The target was the mannose-binding protein of Penaeus vannamei.

Target sequence: MKVLLFLTVVAVALGDDDVVDEDRGDSEYHFAWLHDGGRTYDWQGANSYCSSLGRGWKGISIETREENDFVTDVIEHHELPWVWTGGQRRGRDFVWPSGARFVGLNWSHTGGKKQPQPDNREQGGENCVAVLNDFYDDGVRWHDIACHHEKSIICERDD

Starting minibinder: NEIYQTLERIYNILNRMYQEAYRRYAKHGSEEDEELMQLLKQMMKVVKEKMKETEEEMEEQSQ

Predicted starting complex, target first:
């Protein structure tokens, strides 16, 4: 029946395939800016957006050098100025939503001497982790930023 | 600082406009979109530099 075939094609076009933008074996990724008209959020809102995608979706945890290289390529390919991650300060330490040990693989050392320790250049402290695209002439690097700044986000689901 | 926050919002808006112009240019190849992309890149560069200047002023005043 032609009607049944038509419904199948429409269902596939509107299915869950739109949620996963990239599948890298261990993780699936969603690039928010491709789906929300370029909307930006503070850190909490960006991470809530990721949770709203469904079970297991969180702001990205950048746990390996290979994953950092992937994120770098995505940001450069899309010419994004910055994105939020799921990383945030808890007490004196930074944490990932995955629960993995936070290793500062790509902190900027030149764009204001960013370190895992507090850099309170802005009101309210700098407690949230973003990836900035060469903003301080330092390459694509991690920065601790005040959480009220508005950025897009990369979401991740492990499996 | 309200000035920095405003500049950041402007930068995000300019980047979104750039992405939209790029998509149209990739599809249609119009001179108008190419000129718009060039203008938006120039505007983003100016805004970026002003953001860095504003940030430096904030750091000096907080000492």
């Amino acid at each position: 029946m032609k009607v049944l075939l038509f419904l199948t094609v429409v269902a596939v076009a509107l299915g869950d395939d739109d949620v996963v933008d990239e599948d890298r074996g261990d993780s699936e990724y969603h690039f928010a800016w491709l789906h929300d008209g370029g909307r930006t959020y503070d850190w909490q809102g960006a991470n809530s957006y990721c949770s709203s995608l469904g079970r297991g979706w969180k702001g990205i945890s950048i746990e390996t050098r290979e994953e950092n290289d992937f994120v770098t390529d995505v940001i450069e390919h899309h010419e994004l100025p910055w994105v939020w991650t799921g990383g945030q300060r808890r007490g004196r330490d930074f944490v990932w939503p995955s629960g993995a040990r936070f290793v500062g693989l790509n902190w900027s050392h030149t764009g204001g001497k960013k370190q895992p320790q507090p850099d309170n250049r802005e009101q309210g402290g700098e407690n949230c982790v973003a990836v900035l695209n060469d903003f301080y002439d330092d390459g694509v690097r991690w920065h601790d930023i005040a959480c009220h700044h508005e950025k897009s986000i990369i979401c991740e689901r492990d499996d | 600082n309200e000035i920095y926050q405003t500049l950041e919002r402007i930068y995000n808006i300019l980047n979104r406009m750039y992405q939209e112009a790029y998509r149209r240019y990739a599809k249609h190849g119009s001179e108008e979109d190419e000129e718009l992309m060039q203008l938006l890149k120039q505007m983003m560069k100016v805004v970026k530099e002003k953001m860095k200047e504003t940030e430096e002023e904030m750091e000096e005043q907080s000492q």

All structures and outcomes here were computed, not measured, with each effect judged by comparing predicted interfaces.

## Round 1: binder Asn1 and Tyr11

With serine in place of Asn1 and phenylalanine in place of Tyr11, the binder was predicted to bind better than the starting design. Neither residue at position 1 held a steady contact. Phe11, in the first helix, lay against the target's Pro81 and Trp82 just as tyrosine had. That nonpolar patch may suit a ring without a hydroxyl, though the mutations were not separated. This variant became the reference, the design to beat.

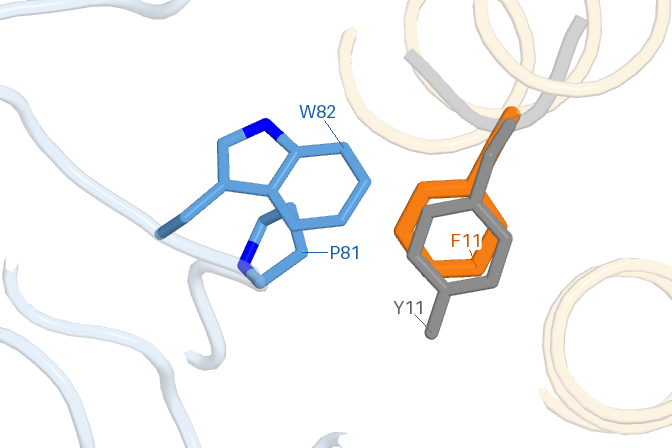
Phenylalanine in place of Tyr11 beside target Pro81 and Trp82, with the old side chain gray, the new one orange and target residues blue. In every panel, a dashed line is a polar contact in that particular model; the description keeps to bonds found in a majority of the models.

## Round 2: binder Asn12 and Gln19

Glutamate in place of Asn12, with lysine in place of Gln19, lost to the reference in predicted binding. Asn12 had rested on target Thr40 and hydrogen-bonded to Trp82 and the Glu150 backbone, while Gln19 bonded to the target's His78 backbone. The variant could not be placed reliably, but both mutations put charges where neutral amides had fitted, and glutamate cannot donate a hydrogen bond.

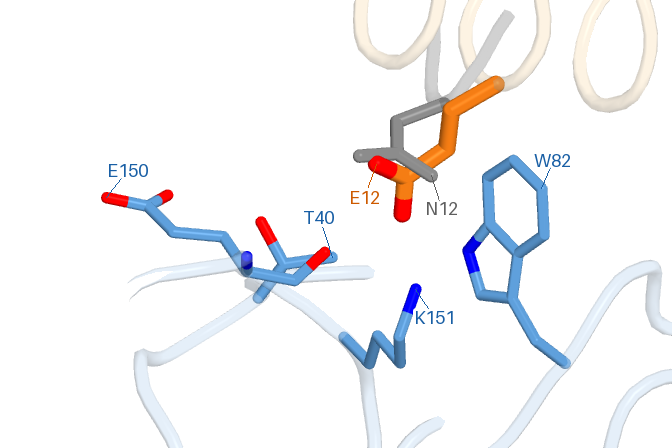
Glutamate in place of Asn12, with target Thr40, Trp82, Glu150 and Lys151.

## Round 3: binder Gln19 and Lys48

When methionine replaced Gln19 and asparagine replaced Lys48, predicted binding weakened, and the pose became uncertain. Methionine could not be expected to keep Gln19's hydrogen bond to target His78. In the second helix, asparagine offered less hydrocarbon than Lys48 had laid against target Phe135. Either could have been responsible.

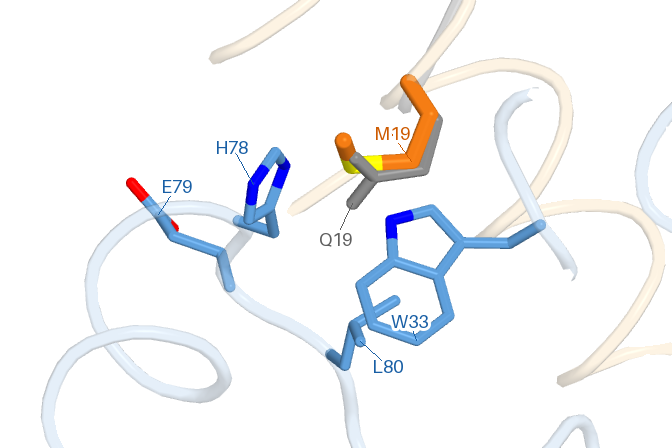
Methionine in place of Gln19, laid onto the reference pose, near target Trp33, His78, Glu79 and Leu80.

## Round 4: binder Lys52 and Glu59

Given tyrosine in place of Lys52 and glutamine in place of Glu59, the binder was expected to bind worse. Lys52 had leaned on target Phe135, hydrogen-bonded to its backbone and formed a salt bridge with Asp137. Glu59 had rested against target Lys113. Tyrosine may have been too bulky for this loop, but no dependable pose emerged to show it.

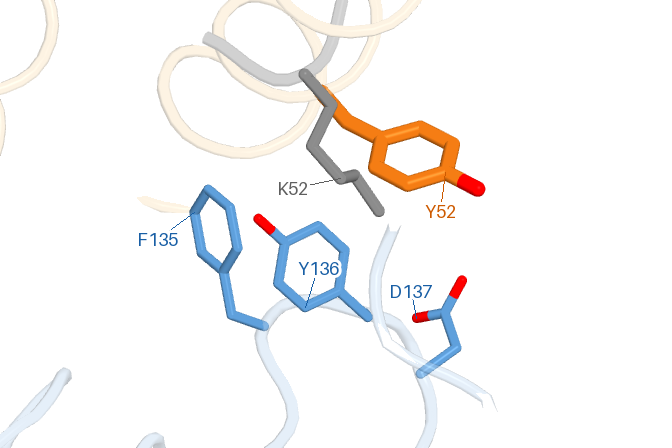
Tyrosine in place of Lys52, with target Phe135, Tyr136 and Asp137.

## Round 5: binder Glu55 and Glu59

Against leucines in place of both Glu55 and Glu59, the reference held the predicted advantage. Glu55 had both packed against and hydrogen-bonded to target Tyr136, and Glu59 had adjoined target Lys113. The variant's placement was unresolved, but leucine could at best have supplied the packing, with no polar group for either partner.

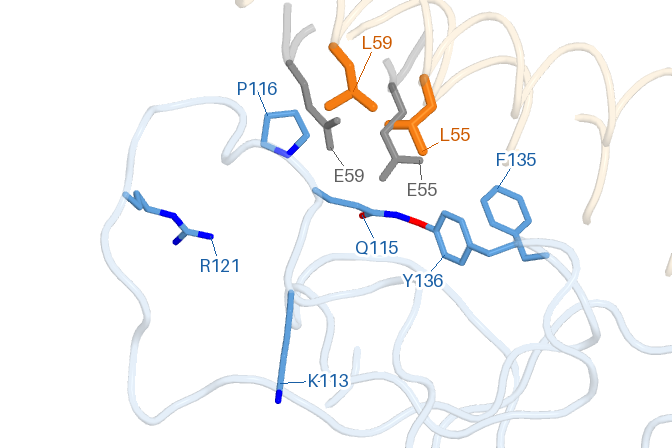
Leucines in place of Glu55 and Glu59, with target Lys113, Gln115, Pro116, Arg121, Phe135 and Tyr136.

## Round 6: binder Tyr18 and Glu59

Introducing glutamate in place of Tyr18 and tyrosine in place of Glu59 weakened modelled binding. Tyr18 had lain against target Glu79 and hydrogen-bonded to it, whereas Glu18 brought a negative charge close to that same carboxylate. Tyr59 only grazed target Arg121, giving up the contact with Lys113. Repulsion at Glu79 seemed the likelier cause, though it was not tested alone.

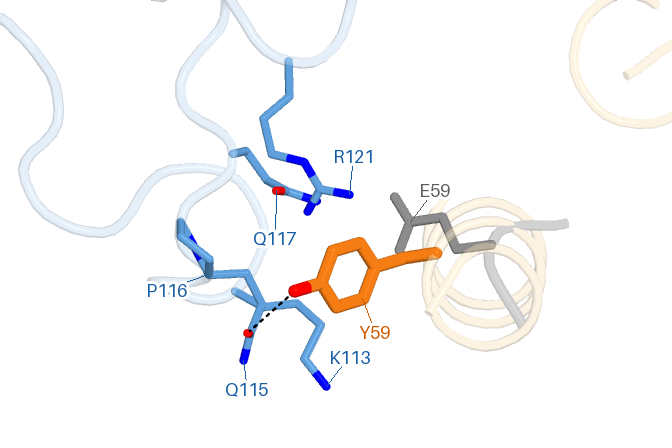
Tyrosine in place of Glu59, with target Lys113, Gln115, Pro116, Gln117 and Arg121.

## Round 7: binder Asn15 and Lys48

With arginine in place of Asn15 and valine in place of Lys48, the binder was predicted to bind far worse. Asn15 had sat against target Pro81 and hydrogen-bonded to the Glu79 backbone, a close approach that arginine might have crowded. Valine is a poor helix former and may have fallen short of target Phe135. Without a trustworthy pose, both explanations remained conjecture.

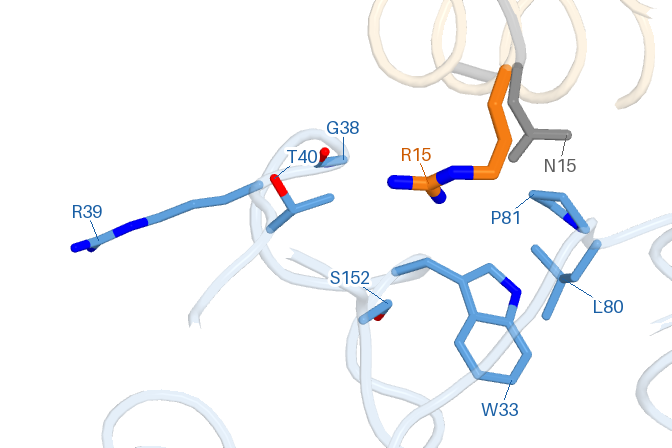
Arginine in place of Asn15, laid onto the reference pose, near target Trp33, Thr40, Leu80 and Pro81.

## Round 8: binder Glu8

Leucine in place of Glu8, set against the reference, came out behind in predicted binding. Glu8, early in the first helix, had hydrogen-bonded to target His149. The variant's contacts could not be read with confidence, but this lone mutation suggested that the site wanted something a hydrocarbon side chain could not provide.

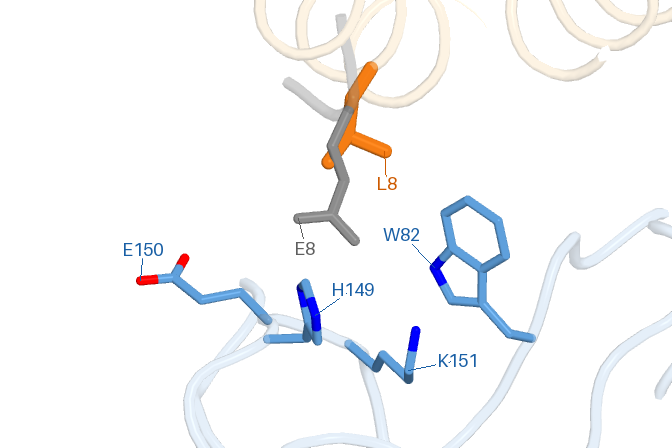
Leucine in place of Glu8, with target Trp82, His149, Glu150 and Lys151.

## Round 9: binder Glu8 and Glu59

When glutamine replaced Glu8 and aspartate replaced Glu59, computed binding fell and the binder's position was left in doubt. Glutamine kept the length needed to reach target His149 but lacked the charge, which may matter with target Lys151 nearby. Aspartate, however, also shortened the side chain that had met target Lys113, so the cause was ambiguous.

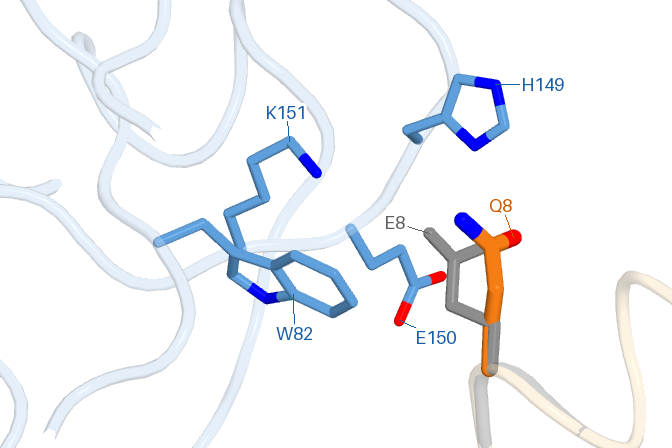
Glutamine in place of Glu8, laid onto the reference pose, near target Trp82, His149, Glu150 and Lys151.

## Round 10: binder Arg16 and Glu55

If given leucine in place of Arg16 and tyrosine in place of Glu55, the binder was expected to bind less well. Arg16 had lain across target Gly37 and Gly38, hydrogen-bonding to the Gly37 backbone, which leucine's side chain cannot do. Tyrosine put a large ring where a carboxylate had engaged target Tyr136. The model was too uncertain to distinguish these effects.

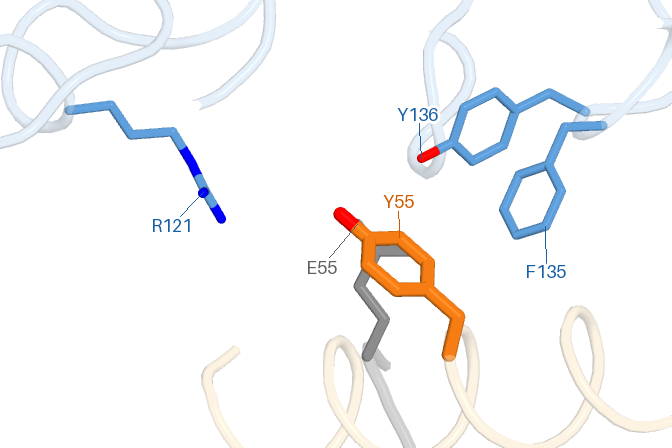
Tyrosine in place of Glu55, with target Arg121, Phe135 and Tyr136.

## Round 11: binder Glu55

Between glutamine in place of Glu55 and the reference, predicted binding favored the reference. No reliable pose was obtained, but this single mutation preserved size while removing charge. A carboxylate probably made the better hydrogen-bond acceptor for target Tyr136, and may also have benefited from nearby target Arg121. That would fit the leucine and tyrosine results too.

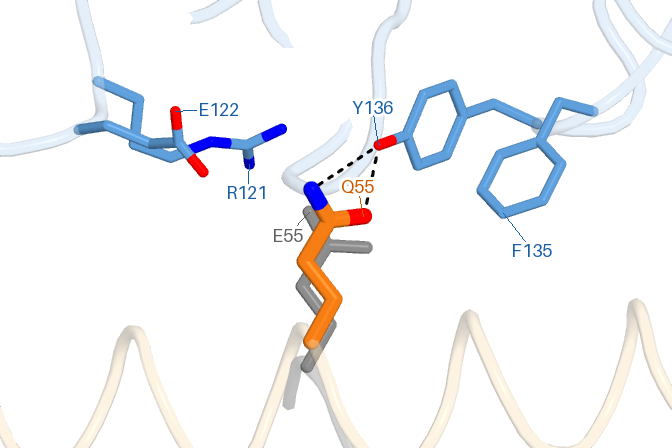
Glutamine in place of Glu55, with target Arg121, Glu122, Phe135 and Tyr136.

## Round 12: binder Arg23 and Lys48

Putting serine in place of Arg23 and methionine in place of Lys48 lowered predicted binding and left no convincing pose. Arg23 had only brushed target Trp33, and methionine might have packed against target Phe135 much as lysine did, so the contacts gave no clear explanation. Both mutations removed positive charge, possibly a cost against this acidic target.

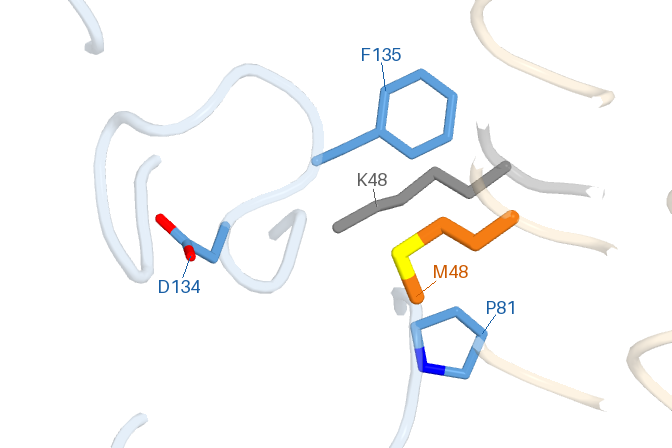
Methionine in place of Lys48, with target Pro81, Asp134 and Phe135.

## Round 13: binder Glu8 and Glu55

With phenylalanine in place of Glu8 and tyrosine in place of Glu55, the binder was modelled to bind far worse. The glutamates had hydrogen-bonded to target His149 and Tyr136, respectively. Although the new arrangement was undetermined, swapping both for rings plausibly disturbed the hold of both helices at once.

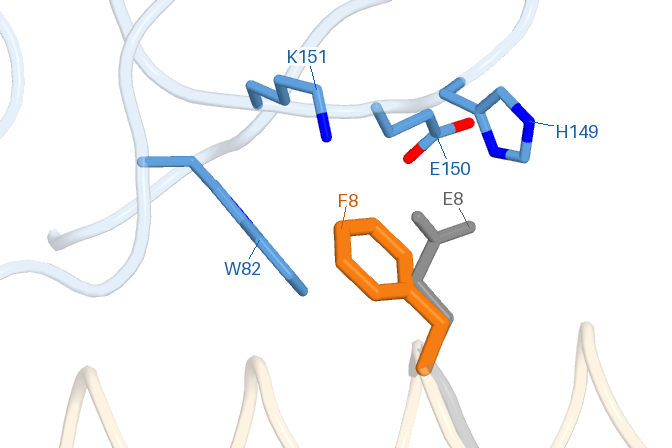
Phenylalanine in place of Glu8, laid onto the reference pose, near target Trp82, His149, Glu150 and Lys151.

## Round 14: binder Lys52

Histidine in place of Lys52, compared with the reference, took the advantage in predicted binding. His52 kept the packing and backbone hydrogen bond with target Phe135 and added packing against Tyr136. It gave up the salt bridge to target Asp137, but the binder's Lys48 took that over. A compact, polar ring seemed to suit this aromatic loop where the larger tyrosine may not have. The variant became the reference.

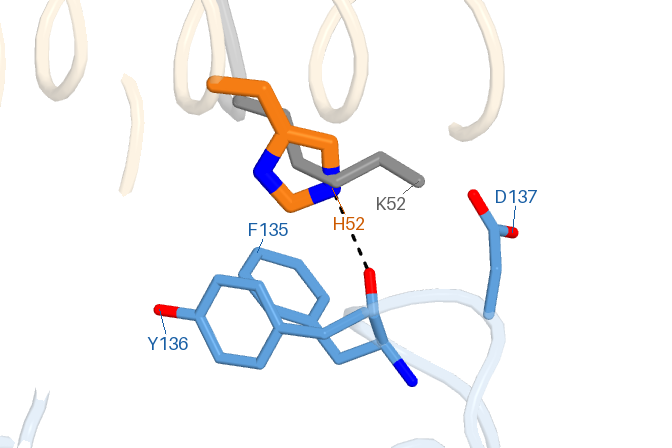
Histidine in place of Lys52, with target Phe135, Tyr136 and Asp137.

## Round 15: binder Tyr22 and Glu59

When arginine replaced Tyr22 and tyrosine replaced Glu59, predicted binding improved greatly. Tyr22 had scarcely reached target His77. Arg22 hydrogen-bonded to the His77 backbone, lay along His78 and Glu79, and formed a salt bridge with Glu79. Position 59 had no steady contact before or after, so arginine was the probable contributor, though it was never tried alone. Both mutations passed into the new reference.

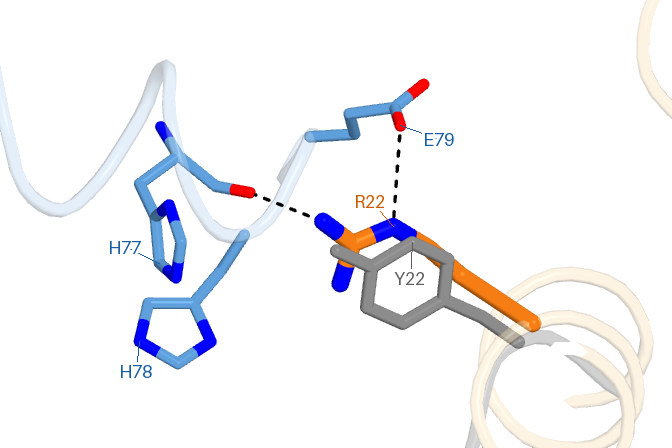
Arginine in place of Tyr22, with target His77, His78 and Glu79.

## Round 16: binder Gln19 and Glu55

Given lysine in place of Gln19 and glutamine in place of Glu55, the binder was expected to bind far worse, and its pose was unreliable. Gln19 had by now been hydrogen-bonding to the backbone of both target His78 and Glu79, an arrangement lysine might not reproduce. Glu55 had still engaged target Tyr136, and glutamine there had already fared poorly alone, so lysine's share was unclear.

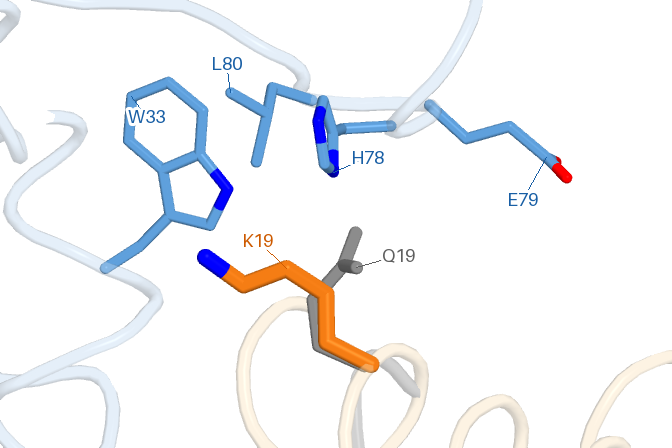
Lysine in place of Gln19, laid onto the reference pose, near target Trp33, His78, Glu79 and Leu80.

## Round 17: binder Glu31 and Leu39

Leucine in place of Glu31, with isoleucine in place of Leu39, roughly tied with the reference in predicted binding. Neither second-helix position made steady contact with the target before or after. The binder's Tyr59 came to rest against target Pro116, without evident benefit, and the reference was retained.

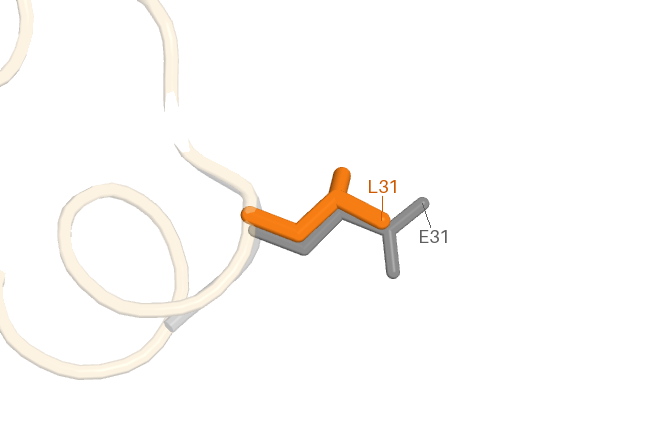
Leucine in place of Glu31, with no target residue close enough to be drawn.

## The final design and the target's preferences

The best design came from round 15 and carried Ser1, Phe11, Arg22, His52 and Tyr59. It had a confidently modelled interface and was predicted to bind far better than the starting design.

Final sequence: SEIYQTLERIFNILNRMYQEARRRYAKHGSEEDEELMQLLKQMMKVVKEKMHETEEEMYEQSQ

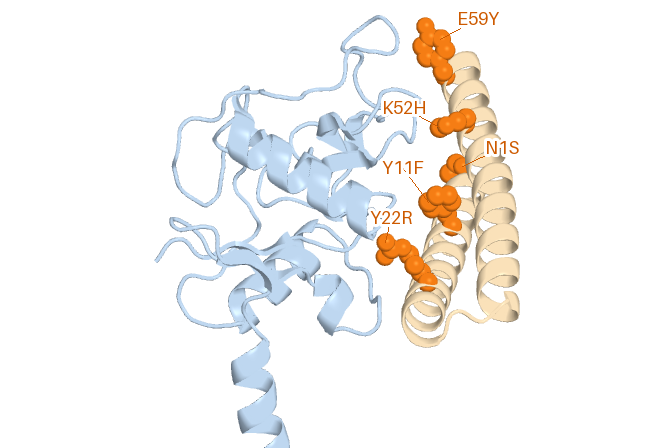
The whole final complex, with the target pale blue, the binder pale orange and side chains that differ from the start as orange spheres.

Along the binder's first helix, the predictions favored a nonpolar ring at position 11 against target Pro81 and Trp82, and glutamate at 8 to engage target His149 and Lys151, with binder Tyr4 also resting on His149. They favored keeping the amides of Asn12, Asn15 and Gln19, along with Arg16, although these were only ever mutated in pairs. Target Glu79 was best met by donors and positive charge, supplied by the binder's Tyr18 and Arg22 and, from the second helix, Lys41.

The rest of the second helix's interface centered on the target's Asp134 to Asp137 loop. There the predictions favored lysine at 48 to pair with Asp137, Met51 against Phe135, histidine at 52 against Phe135 and Tyr136, and glutamate at 55 to hydrogen-bond to Tyr136. Binder positions 31 and 39 seemed to matter little, and 59 showed no clear preference.

The predictions argued against neutralizing binder Glu8 or Glu55 and, less directly, against placing an acid beside target Glu79 or exchanging hydrogen-bonding side chains for purely hydrophobic ones where they met the target's backbone.